The target is a UPF0033 domain-containing protein from Swaminathania salitolerans, and the sequence used may represent a single domain of it.

Target sequence: MHTVDITQQTCPMTTVYVRLALDRTPVAQTLEIVLKGKEPHDNVIRLLKTLQQEIVQEAVLDEQELLYRIIVNKS

The site combines a helical face with a neighbouring strand. The binder is a nanobody of 124 residues, numbered sequentially rather than by an antibody convention.

Starting binder: QVQLQESGGGLVQTGGSLRLSCKASGRTSSIEMEAWSRQAPGKQREFVASIVIKYGLTYYSGSVKGRFTVSRDNAKETVYLQMNDLKPEDSAVYYCAAIVIDDYGGKFYIKYYWGRGTQVTVSS

Predicted starting complex, target first:
């Protein structure tokens, strides 16, 4: 499983970094994305759906800090 | 391991145009994306534009979209920022960045290399 932490990144760069990490993730392997904020979360979900990638898990890691985890199966 | 040299800044009147250049040297084959950011006095550095080298995909902040164009000459390893219809609020130090993604044991790290910056001043 590969992982990318974009908690220190801001829009529009958050989705750009997810795209670059996906490019580096082999097909049929998973990518874990750790991010902060509701807007980056919603934008990354939208990007993954546009790219037709399977979201296999979503989790809230910290409700107060708005810390989220998304796990993607690279297709 | 990547060095960046900006040029092309200066003083320009409102409504004018300016073209910034950024030459990359060193381990340039590892660069995945190049970007322009800017910082005005007393403000945080803000994203302006970026270009993903492999795909030629470009991204812009809302404040510059339609007025600024980022492009790259791959043979010269040089990224450009064409700034049209300049406004006083565009006055800032403009920084070029090169972005490398390192992979250590399956963990991707986003690494930035920054230039020294070039001053753009737009007079009213």
């Amino acid at each position: 499983m590969h992982t990318v932490d974009i908690t220190q990144q801001t829009c529009p760069m958050t989705t750009v970094y997810v795209r670059l990490a996906l490019d580096r993730t082999p097909v049929a392997q998973t990518l874990e994305i750790v991010l902060k904020g509701k807007e980056p979360h919603d934008n990354v979900i939208r990007l993954l759906k546009t790219l037709q990638q399977e979201i296999v898990q979503e989790a809230v890691l910290d409700e107060q800090e708005l810390l989220y985890r998304i796990i993607v199966n690279k297709s | 391991q990547v060095q960046l040299q900006e040029s092309g800044g200066g003083l320009v009147q409102t409504g004018g145009s300016l073209r910034l250049s950024c030459k990359a040297s060193g381990r340039t084959s590892s660069i995945e994306m190049e970007a322009w950011s800017r910082q005005a006095p007393g403000k945080q550095r803000e994203f302006v534009a970026s270009i993903v080298i492999k795909y030629g995909l470009t991204y812009y902040s809302g404040s510059v979209k339609g007025r600024f164009t980022v492009s790259r000459d791959n043979a010269k390893e040089t990224v450009y920022l064409q700034m049209n219809d300049l406004k006083p609020e565009d006055s800032a130090v403009y920084y070029c960045a090169a972005i490398v993604i390192d992979d250590y044991g399956g963990k991707f790290y986003i690494k930035y290399y920054w230039g020294r910056g070039t001053q753009v001043t737009v007079s009213s």

The target's helical face presents Pro12, Met13, Val16, Tyr17, Leu20 and Ala21, bordered by the charged Arg19, Asp23 and Arg24, while His2 to Asp5 lie in the strand. Initially, binder Met33, Phe47, Ser50 and Tyr59 cover the start of the helix, and binder Glu32 and Tyr55 engage its charged end. CDR3 spans helix and strand, forming backbone hydrogen bonds with target Thr3. All structures and binding effects described here are computed, and none has been tested experimentally.

## Round 1: I99F+K107R

After I99F+K107R, the binder is predicted to bind far more loosely than the starting design, which remains the parent sequence, the best so far. Binder Ile99 rests against target Tyr17, and phenylalanine also reaches target Met13, but binder Ile110 loses target Gln9. Arg107 meets target Thr3 as lysine did. The larger ring may disturb its neighbours, although the mutations are not separated.

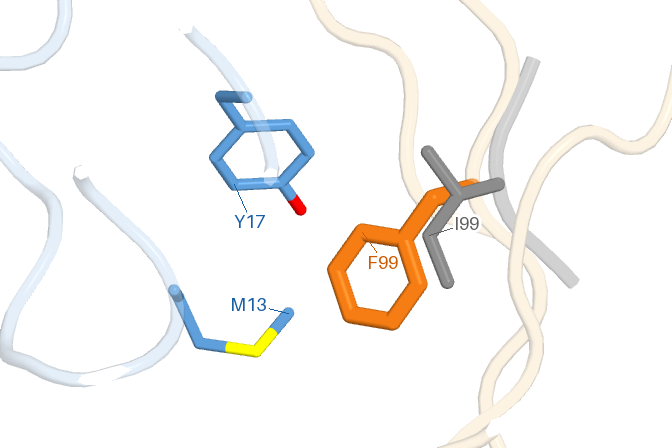
I99F beside target Met13 and Tyr17, with the old side chain gray, the new one orange and target residues blue. These views use one predicted model apiece and draw its polar contacts as dashes; the description keeps to bonds found in a majority of the models.

## Round 2: L57E+I101L+D103E

This round introduces L57E+I101L+D103E. Predicted affinity improves, and the variant becomes the parent sequence. In CDR2, Leu57 only grazes target Arg19, whereas glutamate forms a salt bridge with it. In CDR3, Glu103 reaches further than aspartate, hydrogen bonding to target His2 and pairing with target Arg24. Leu101 trades side-chain contact with target Arg24 for Ala21. Charge complementarity plausibly contributes, but no single mutation can be credited.

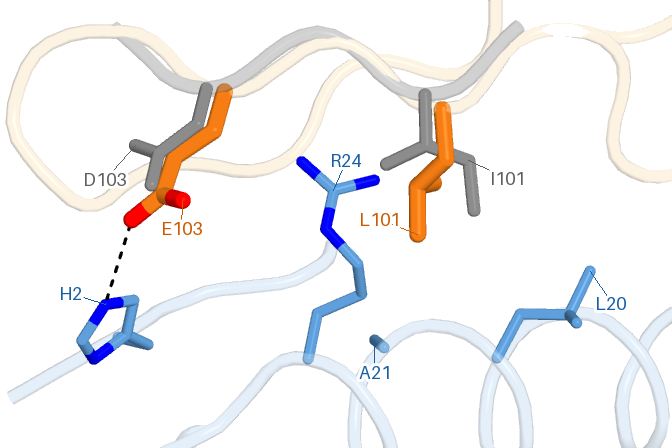
I101L+D103E with target His2, Leu20, Ala21 and Arg24.

## Round 3: K107R+Y112F

In the K107R+Y112F variant, modelled binding is about as strong as in the parent sequence, which is retained. Arg107 lies closer against target Thr3 and gains a salt bridge with target Asp5. Removing the hydroxyl of binder Tyr112 eliminates hydrogen bonds to target Gln9 and Tyr17. Gain and loss may cancel, or both may matter little.

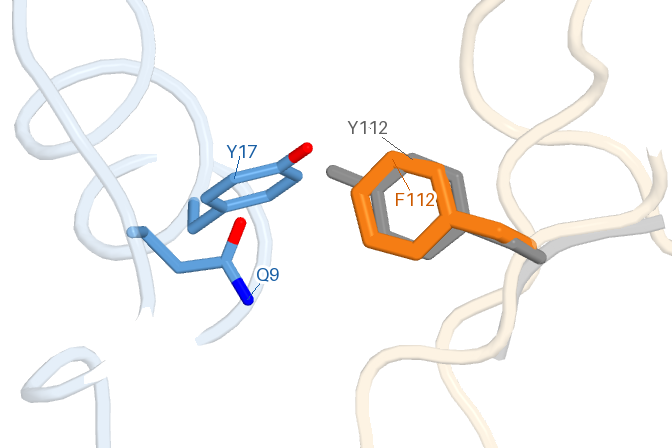
Y112F beside target Gln9 and Tyr17.

## Round 4: Y55E+G106V+F108L

After Y55E+G106V+F108L, the binder is expected to bind more loosely than the parent sequence. Binder Tyr55 contacts target Arg19 and hydrogen bonds to Asp23, whereas glutamate places a like charge near that aspartate. Binder Phe108 sits among target His2, Val4, Ala21, Arg24 and Leu31, and the smaller leucine loses Arg24 and Leu31. Val106 preserves the backbone bond to target Thr3. Repulsion and an underfilled pocket are both plausible costs.

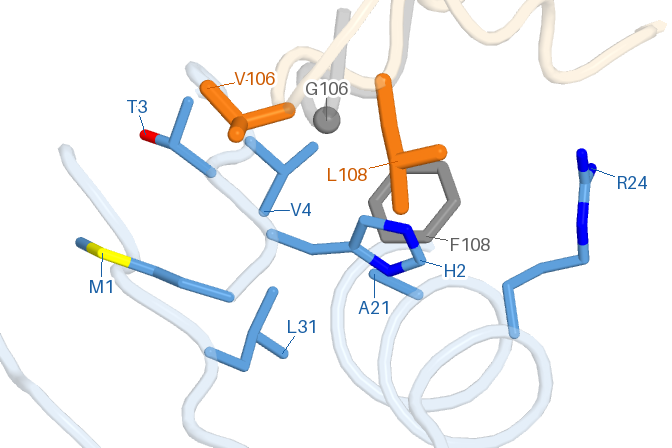
G106V+F108L with target Met1 to Val4, Ala21, Arg24 and Leu31.

## Round 5: M33V+K107R+Y112F

The mutations here are M33V+K107R+Y112F. Predicted affinity improves greatly, and all three enter the parent sequence. In CDR1, Met33 touches target Met13, Val16 and Tyr17. Valine keeps only Met13, while binder Val52 now meets target Val16. Arg107 and Phe112 contact target Thr3 and Gln9, respectively.

Because K107R+Y112F was about neutral in round 3, the gain can be assigned to M33V in this background. A compact, branched side chain may let the surfaces settle together better than a long, flexible methionine, even though it touches less of the target.

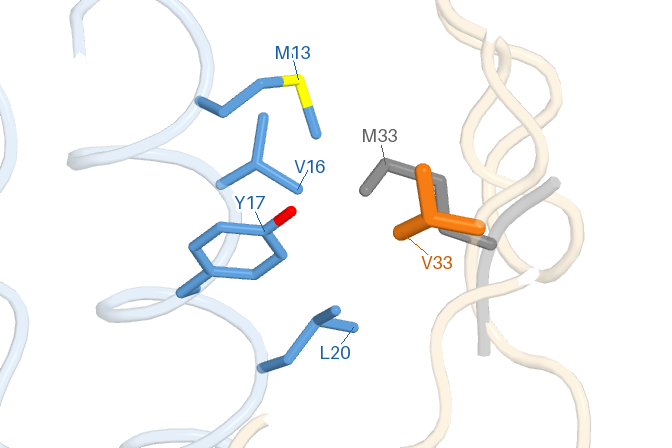
M33V facing target Met13, Val16, Tyr17 and Leu20.

## Round 6: Y59L+L101F+R107H

In the Y59L+L101F+R107H variant, computed binding is weaker than in the parent sequence. Leu59 keeps target Pro12 but loses Val16. Phe101 spreads onto target Tyr17 and Arg24 yet gives up its backbone hydrogen bond to Arg24, while His107 still meets target Thr3. Binder Val33 and Val52 also lose their helix contacts, suggesting a less snug fit overall.

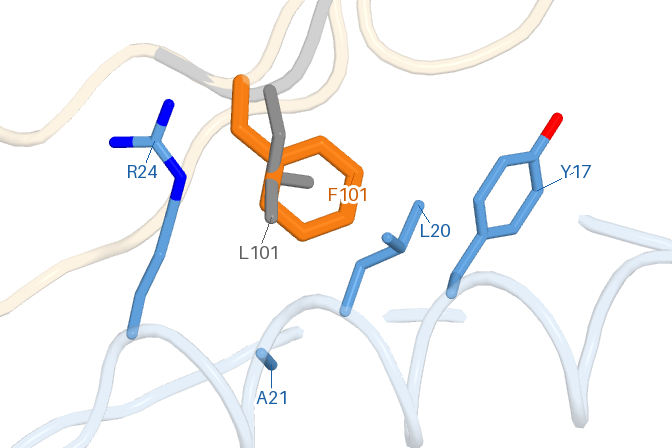
L101F against target Tyr17, Leu20, Ala21 and Arg24.

## Round 7: Y59I+F108E

After Y59I+F108E, the binder is predicted to hold the target more loosely than the parent sequence does. Ile59 likewise loses target Val16. Glu108 gains a salt bridge with target Arg24 and hydrogen bonds to His2 and the Asp5 backbone, but leaves Ala21 and Leu31. Binder Leu101 and Glu103 lose hydrogen bonds of their own. The new polar contacts may not repay the cost of stripping water from a carboxylate in a partly hydrophobic pocket.

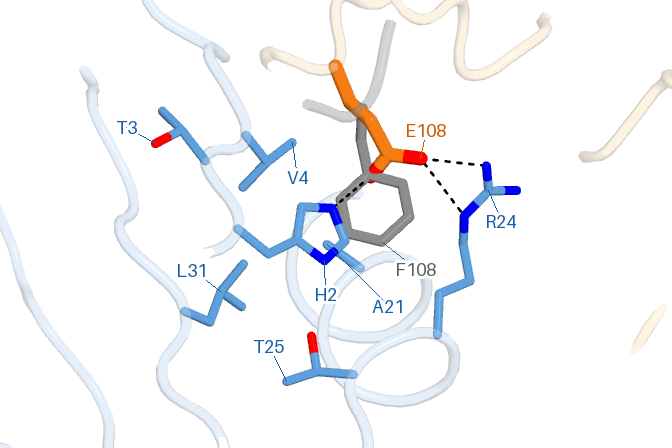
F108E among target His2, Thr3, Val4, Ala21, Arg24, Thr25 and Leu31.

## Round 8: I99L+R107H

This round makes I99L+R107H. Predicted affinity falls far below that of the parent sequence. Leu99 still contacts target Tyr17 and His107 still contacts target Thr3, although binder Phe112 loses target Gln9. These contacts do not explain so large a decline. Together with round 1, the result hints that isoleucine's particular shape matters at binder position 99.

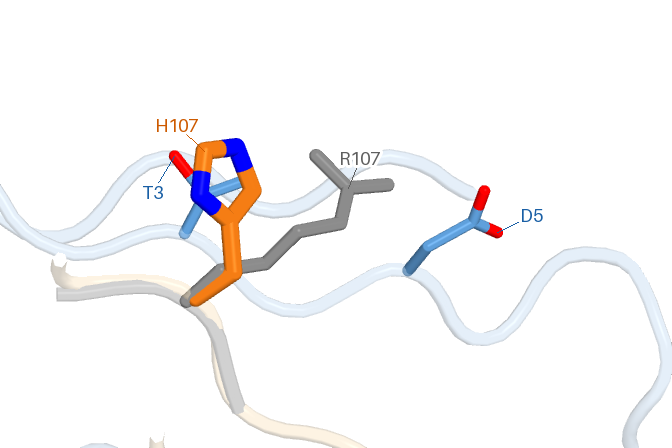
R107H beside target Thr3 and Asp5.

## Round 9: E103D+F108Y+F112E

In the E103D+F108Y+F112E variant, the modelled interaction is weaker than in the parent sequence. Tyr108 retains the pocket contacts and adds a hydrogen bond to target Thr25. However, the shorter Asp103 loses the hydrogen bond to target His2, and Glu112 only skims target Gln9 and Tyr17. With these accompanying losses, the effect of tyrosine itself is unresolved.

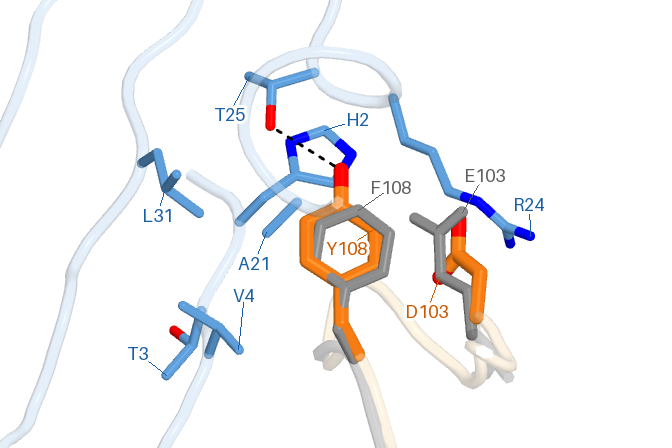
E103D+F108Y with target His2, Thr3, Val4, Ala21, Arg24, Thr25 and Leu31.

## Round 10: Y59W+G106Q+F108W

After Y59W+G106Q+F108W, binding is expected to be looser than for the parent sequence. Trp59 keeps target Pro12 and Val16, and Gln106 adds contact with target His2. Trp108, despite its size, no longer reaches target Leu31. The bulkier ring may fit the pocket less well, though the contacts otherwise offer little explanation.

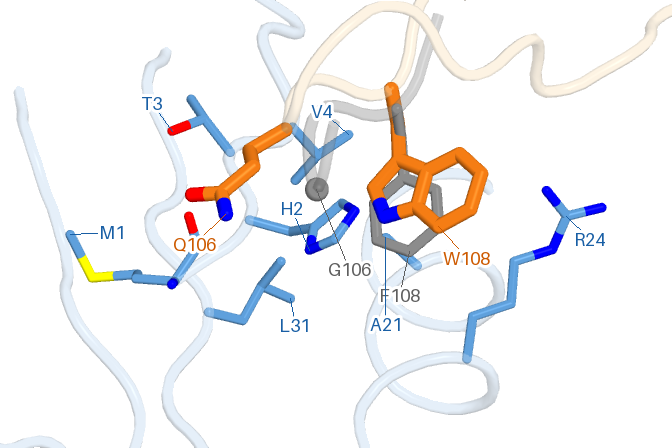
G106Q+F108W with target Met1 to Val4, Ala21, Arg24 and Leu31.

## Round 11: I99D+G106S

The next variant carries I99D+G106S. Computed affinity worsens greatly relative to the parent sequence. Asp99 stays against target Tyr17 and adds a hydrogen bond to it, while Ser106 maintains the backbone bond to target Thr3. No lost contact accounts for the decline. Burying a charge where isoleucine sat could be costly, as could losing glycine's backbone freedom.

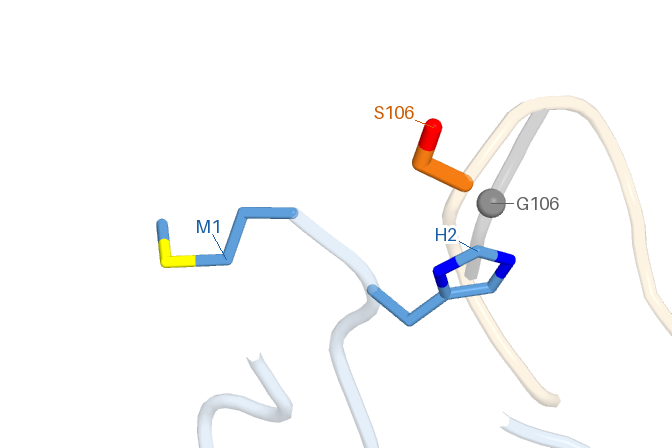
G106S near target Met1 and His2.

## Round 12: I53P+L101I

In the I53P+L101I variant, predicted binding is stronger than in the parent sequence, and both mutations are carried forward. Binder position 53 makes no stable target contact before or after. Restoring Ile101 drops target Ala21 but keeps Leu20 and the backbone hydrogen bond to Arg24. Meanwhile, binder Tyr55 settles against target Leu20 and hydrogen bonds to the backbone of Arg19 and Leu20. Proline may shape CDR2 to present this tyrosine, but its effect is not isolated from that of L101I.

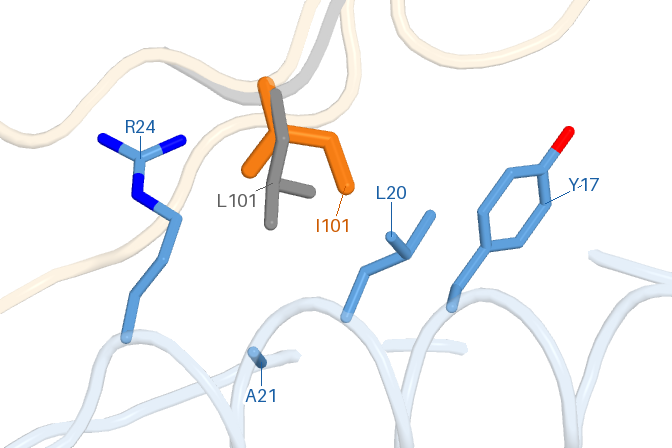
L101I against target Tyr17, Leu20, Ala21 and Arg24.

## Round 13: Y55E+I99F+G106F

After Y55E+I99F+G106F, the binder is predicted to bind far more loosely than the new parent sequence. Glu55 loses the tyrosine's contacts with target Arg19, Leu20 and Asp23. The parent's salt bridges from binder Lys54 to target Asp23 and from binder Arg107 to target Asp5 also disappear. Phe99 and Phe106 add contacts with target Met13 and His2, respectively, which apparently do not compensate.

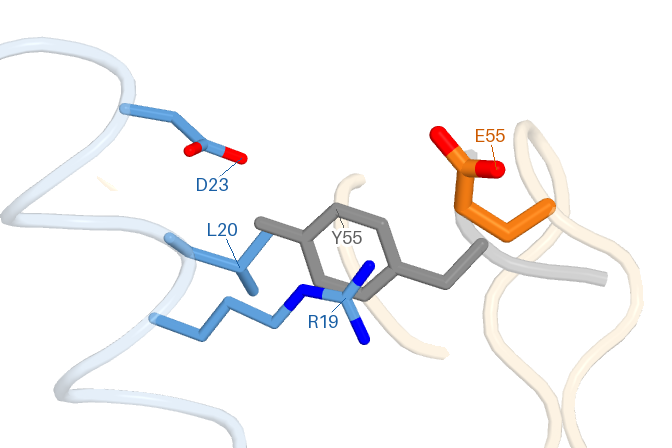
Y55E beside target Arg19, Leu20 and Asp23.

## Round 14: E32Y+G106N+F108T

This round introduces E32Y+G106N+F108T. Predicted affinity drops far below that of the parent sequence, and the binder shifts on the target. Tyr32 contacts target Arg19 and Asp23, replacing glutamate's contact with Leu20 and salt bridge with Arg24. Asn106 and Thr108 both lose their backbone bonds to target Thr3, and Thr108 retains only Arg24 from the pocket. Releasing the strand may be what allows the binder to move.

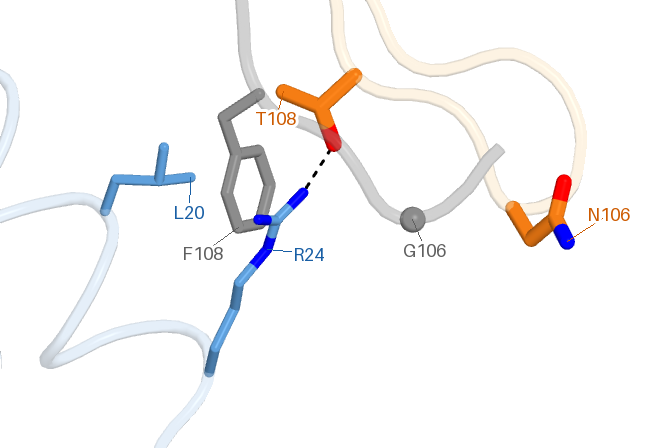
G106N+F108T near target Leu20 and Arg24, with the old binder superimposed on the new pose.

## Round 15: E103D+R107K+F112Y

In the E103D+R107K+F112Y variant, modelled binding is about as strong as in the parent sequence, which stays in place. These reversions remove the hydrogen bond from binder position 103 to target His2 and the salt bridge from position 107 to target Asp5. Tyr112 regains hydrogen bonds to target Gln9 and Tyr17. As in round 3, these alternative polar arrangements appear roughly equivalent.

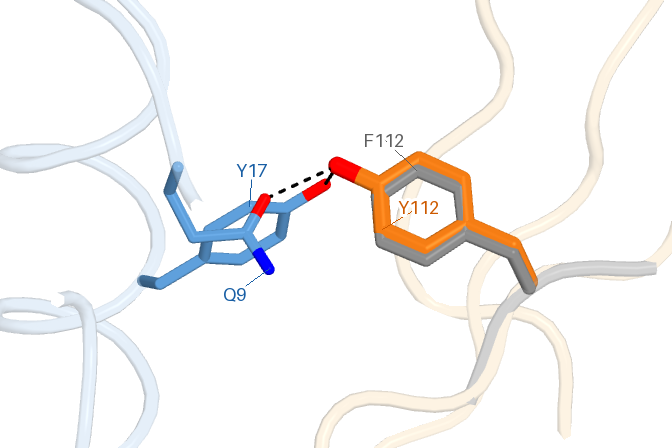
F112Y beside target Gln9 and Tyr17.

## Round 16: Y55S+D102H+F112I

After Y55S+D102H+F112I, binding is expected to be far looser than for the parent sequence. Ser55 retains a hydroxyl but makes no lasting target contact, presumably because it is too short. His102 loses a marginal contact with target Arg24, and Ile112 only brushes target Gln9 and Tyr17. Binder Glu32, Val52 and Lys54 also lose contacts with the helix, suggesting a wider loosening.

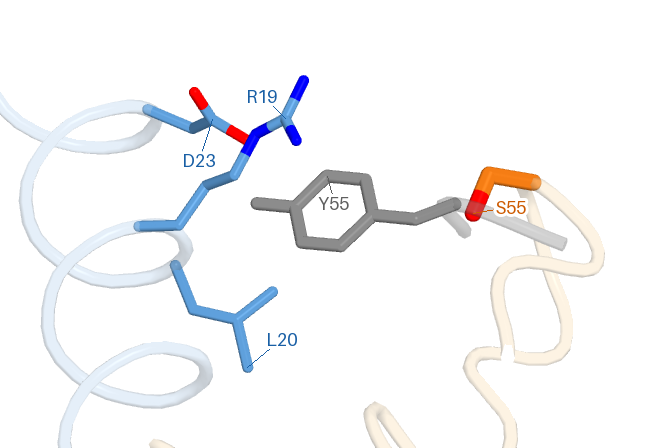
Y55S beside target Arg19, Leu20 and Asp23.

## Round 17: S50N+Y55D

The mutations here are S50N+Y55D. Predicted affinity worsens greatly, and the parent sequence is kept. Asn50 touches target Met13 as serine does, but Asp55 disengages from the target. Binder Glu32, Val52 and Lys54 again lose target Leu20, Val16 and Asp23, respectively. Since these losses also accompany neutral serine at position 55, the missing tyrosine is a more general explanation than charge repulsion.

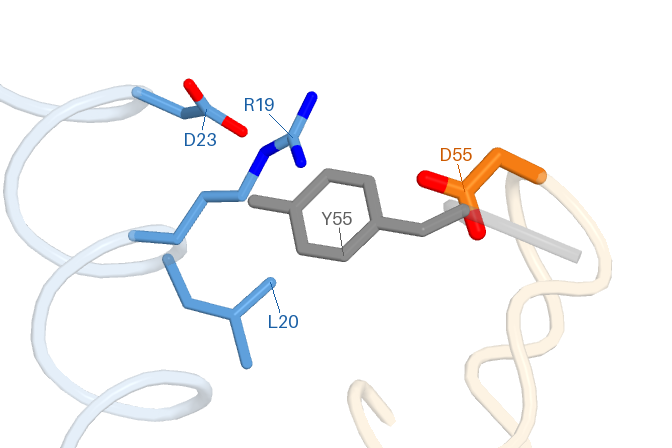
Y55D beside target Arg19, Leu20 and Asp23.

## What the predictions favor

The best design overall comes from round 12 and is predicted to bind far better than the starting nanobody. It carries M33V+I53P+L57E+D103E+K107R+Y112F, with position 101 returned to isoleucine.

Final binder: QVQLQESGGGLVQTGGSLRLSCKASGRTSSIEVEAWSRQAPGKQREFVASIVPKYGETYYSGSVKGRFTVSRDNAKETVYLQMNDLKPEDSAVYYCAAIVIDEYGGRFYIKFYWGRGTQVTVSS

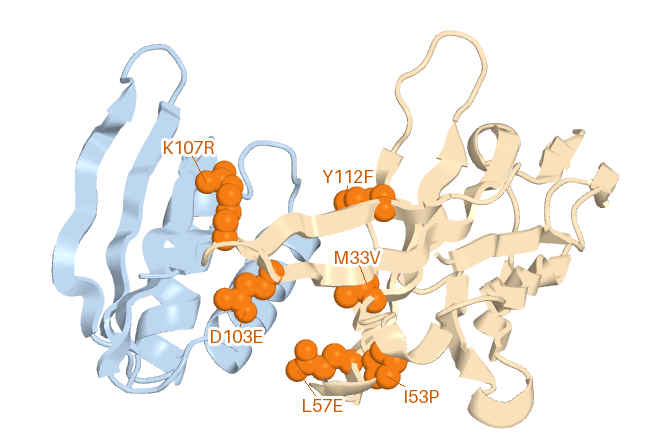
The final complex, with the target pale blue, the binder pale orange and side chains that differ from the start as orange spheres.

The predictions favor a binder that engages both helix and strand through closely fitting side chains. Binder Tyr55 supplies a ring and a hydroxyl to target Arg19, Leu20 and Asp23, and binder Ile99 lies against target Tyr17. Binder Phe108 fills the pocket between helix and strand and, with Gly106, pairs with the backbone of target Thr3. Near the start of the helix, the preferred binder residues are a compact Val33, the only substitution with an isolated benefit, and the aromatic Tyr59, alongside the unvaried Phe47.

Around this core, the favored charges complement the target: binder Glu32 faces target Arg24, binder Glu57 faces target Arg19, and binder Lys54 faces target Asp23. An aliphatic residue suits binder position 101, while positions 103, 107 and 112 accept conservative exchanges in the combinations examined.

The predictions disfavor variants with small or acidic residues at binder position 55, nonaromatic or oversized residues at 108, or any of the replacements tried for Tyr59, Ile99 and Gly106. These preferences are inferred from combined mutations, but they suggest that additional contacts offer little when the existing fit is disturbed.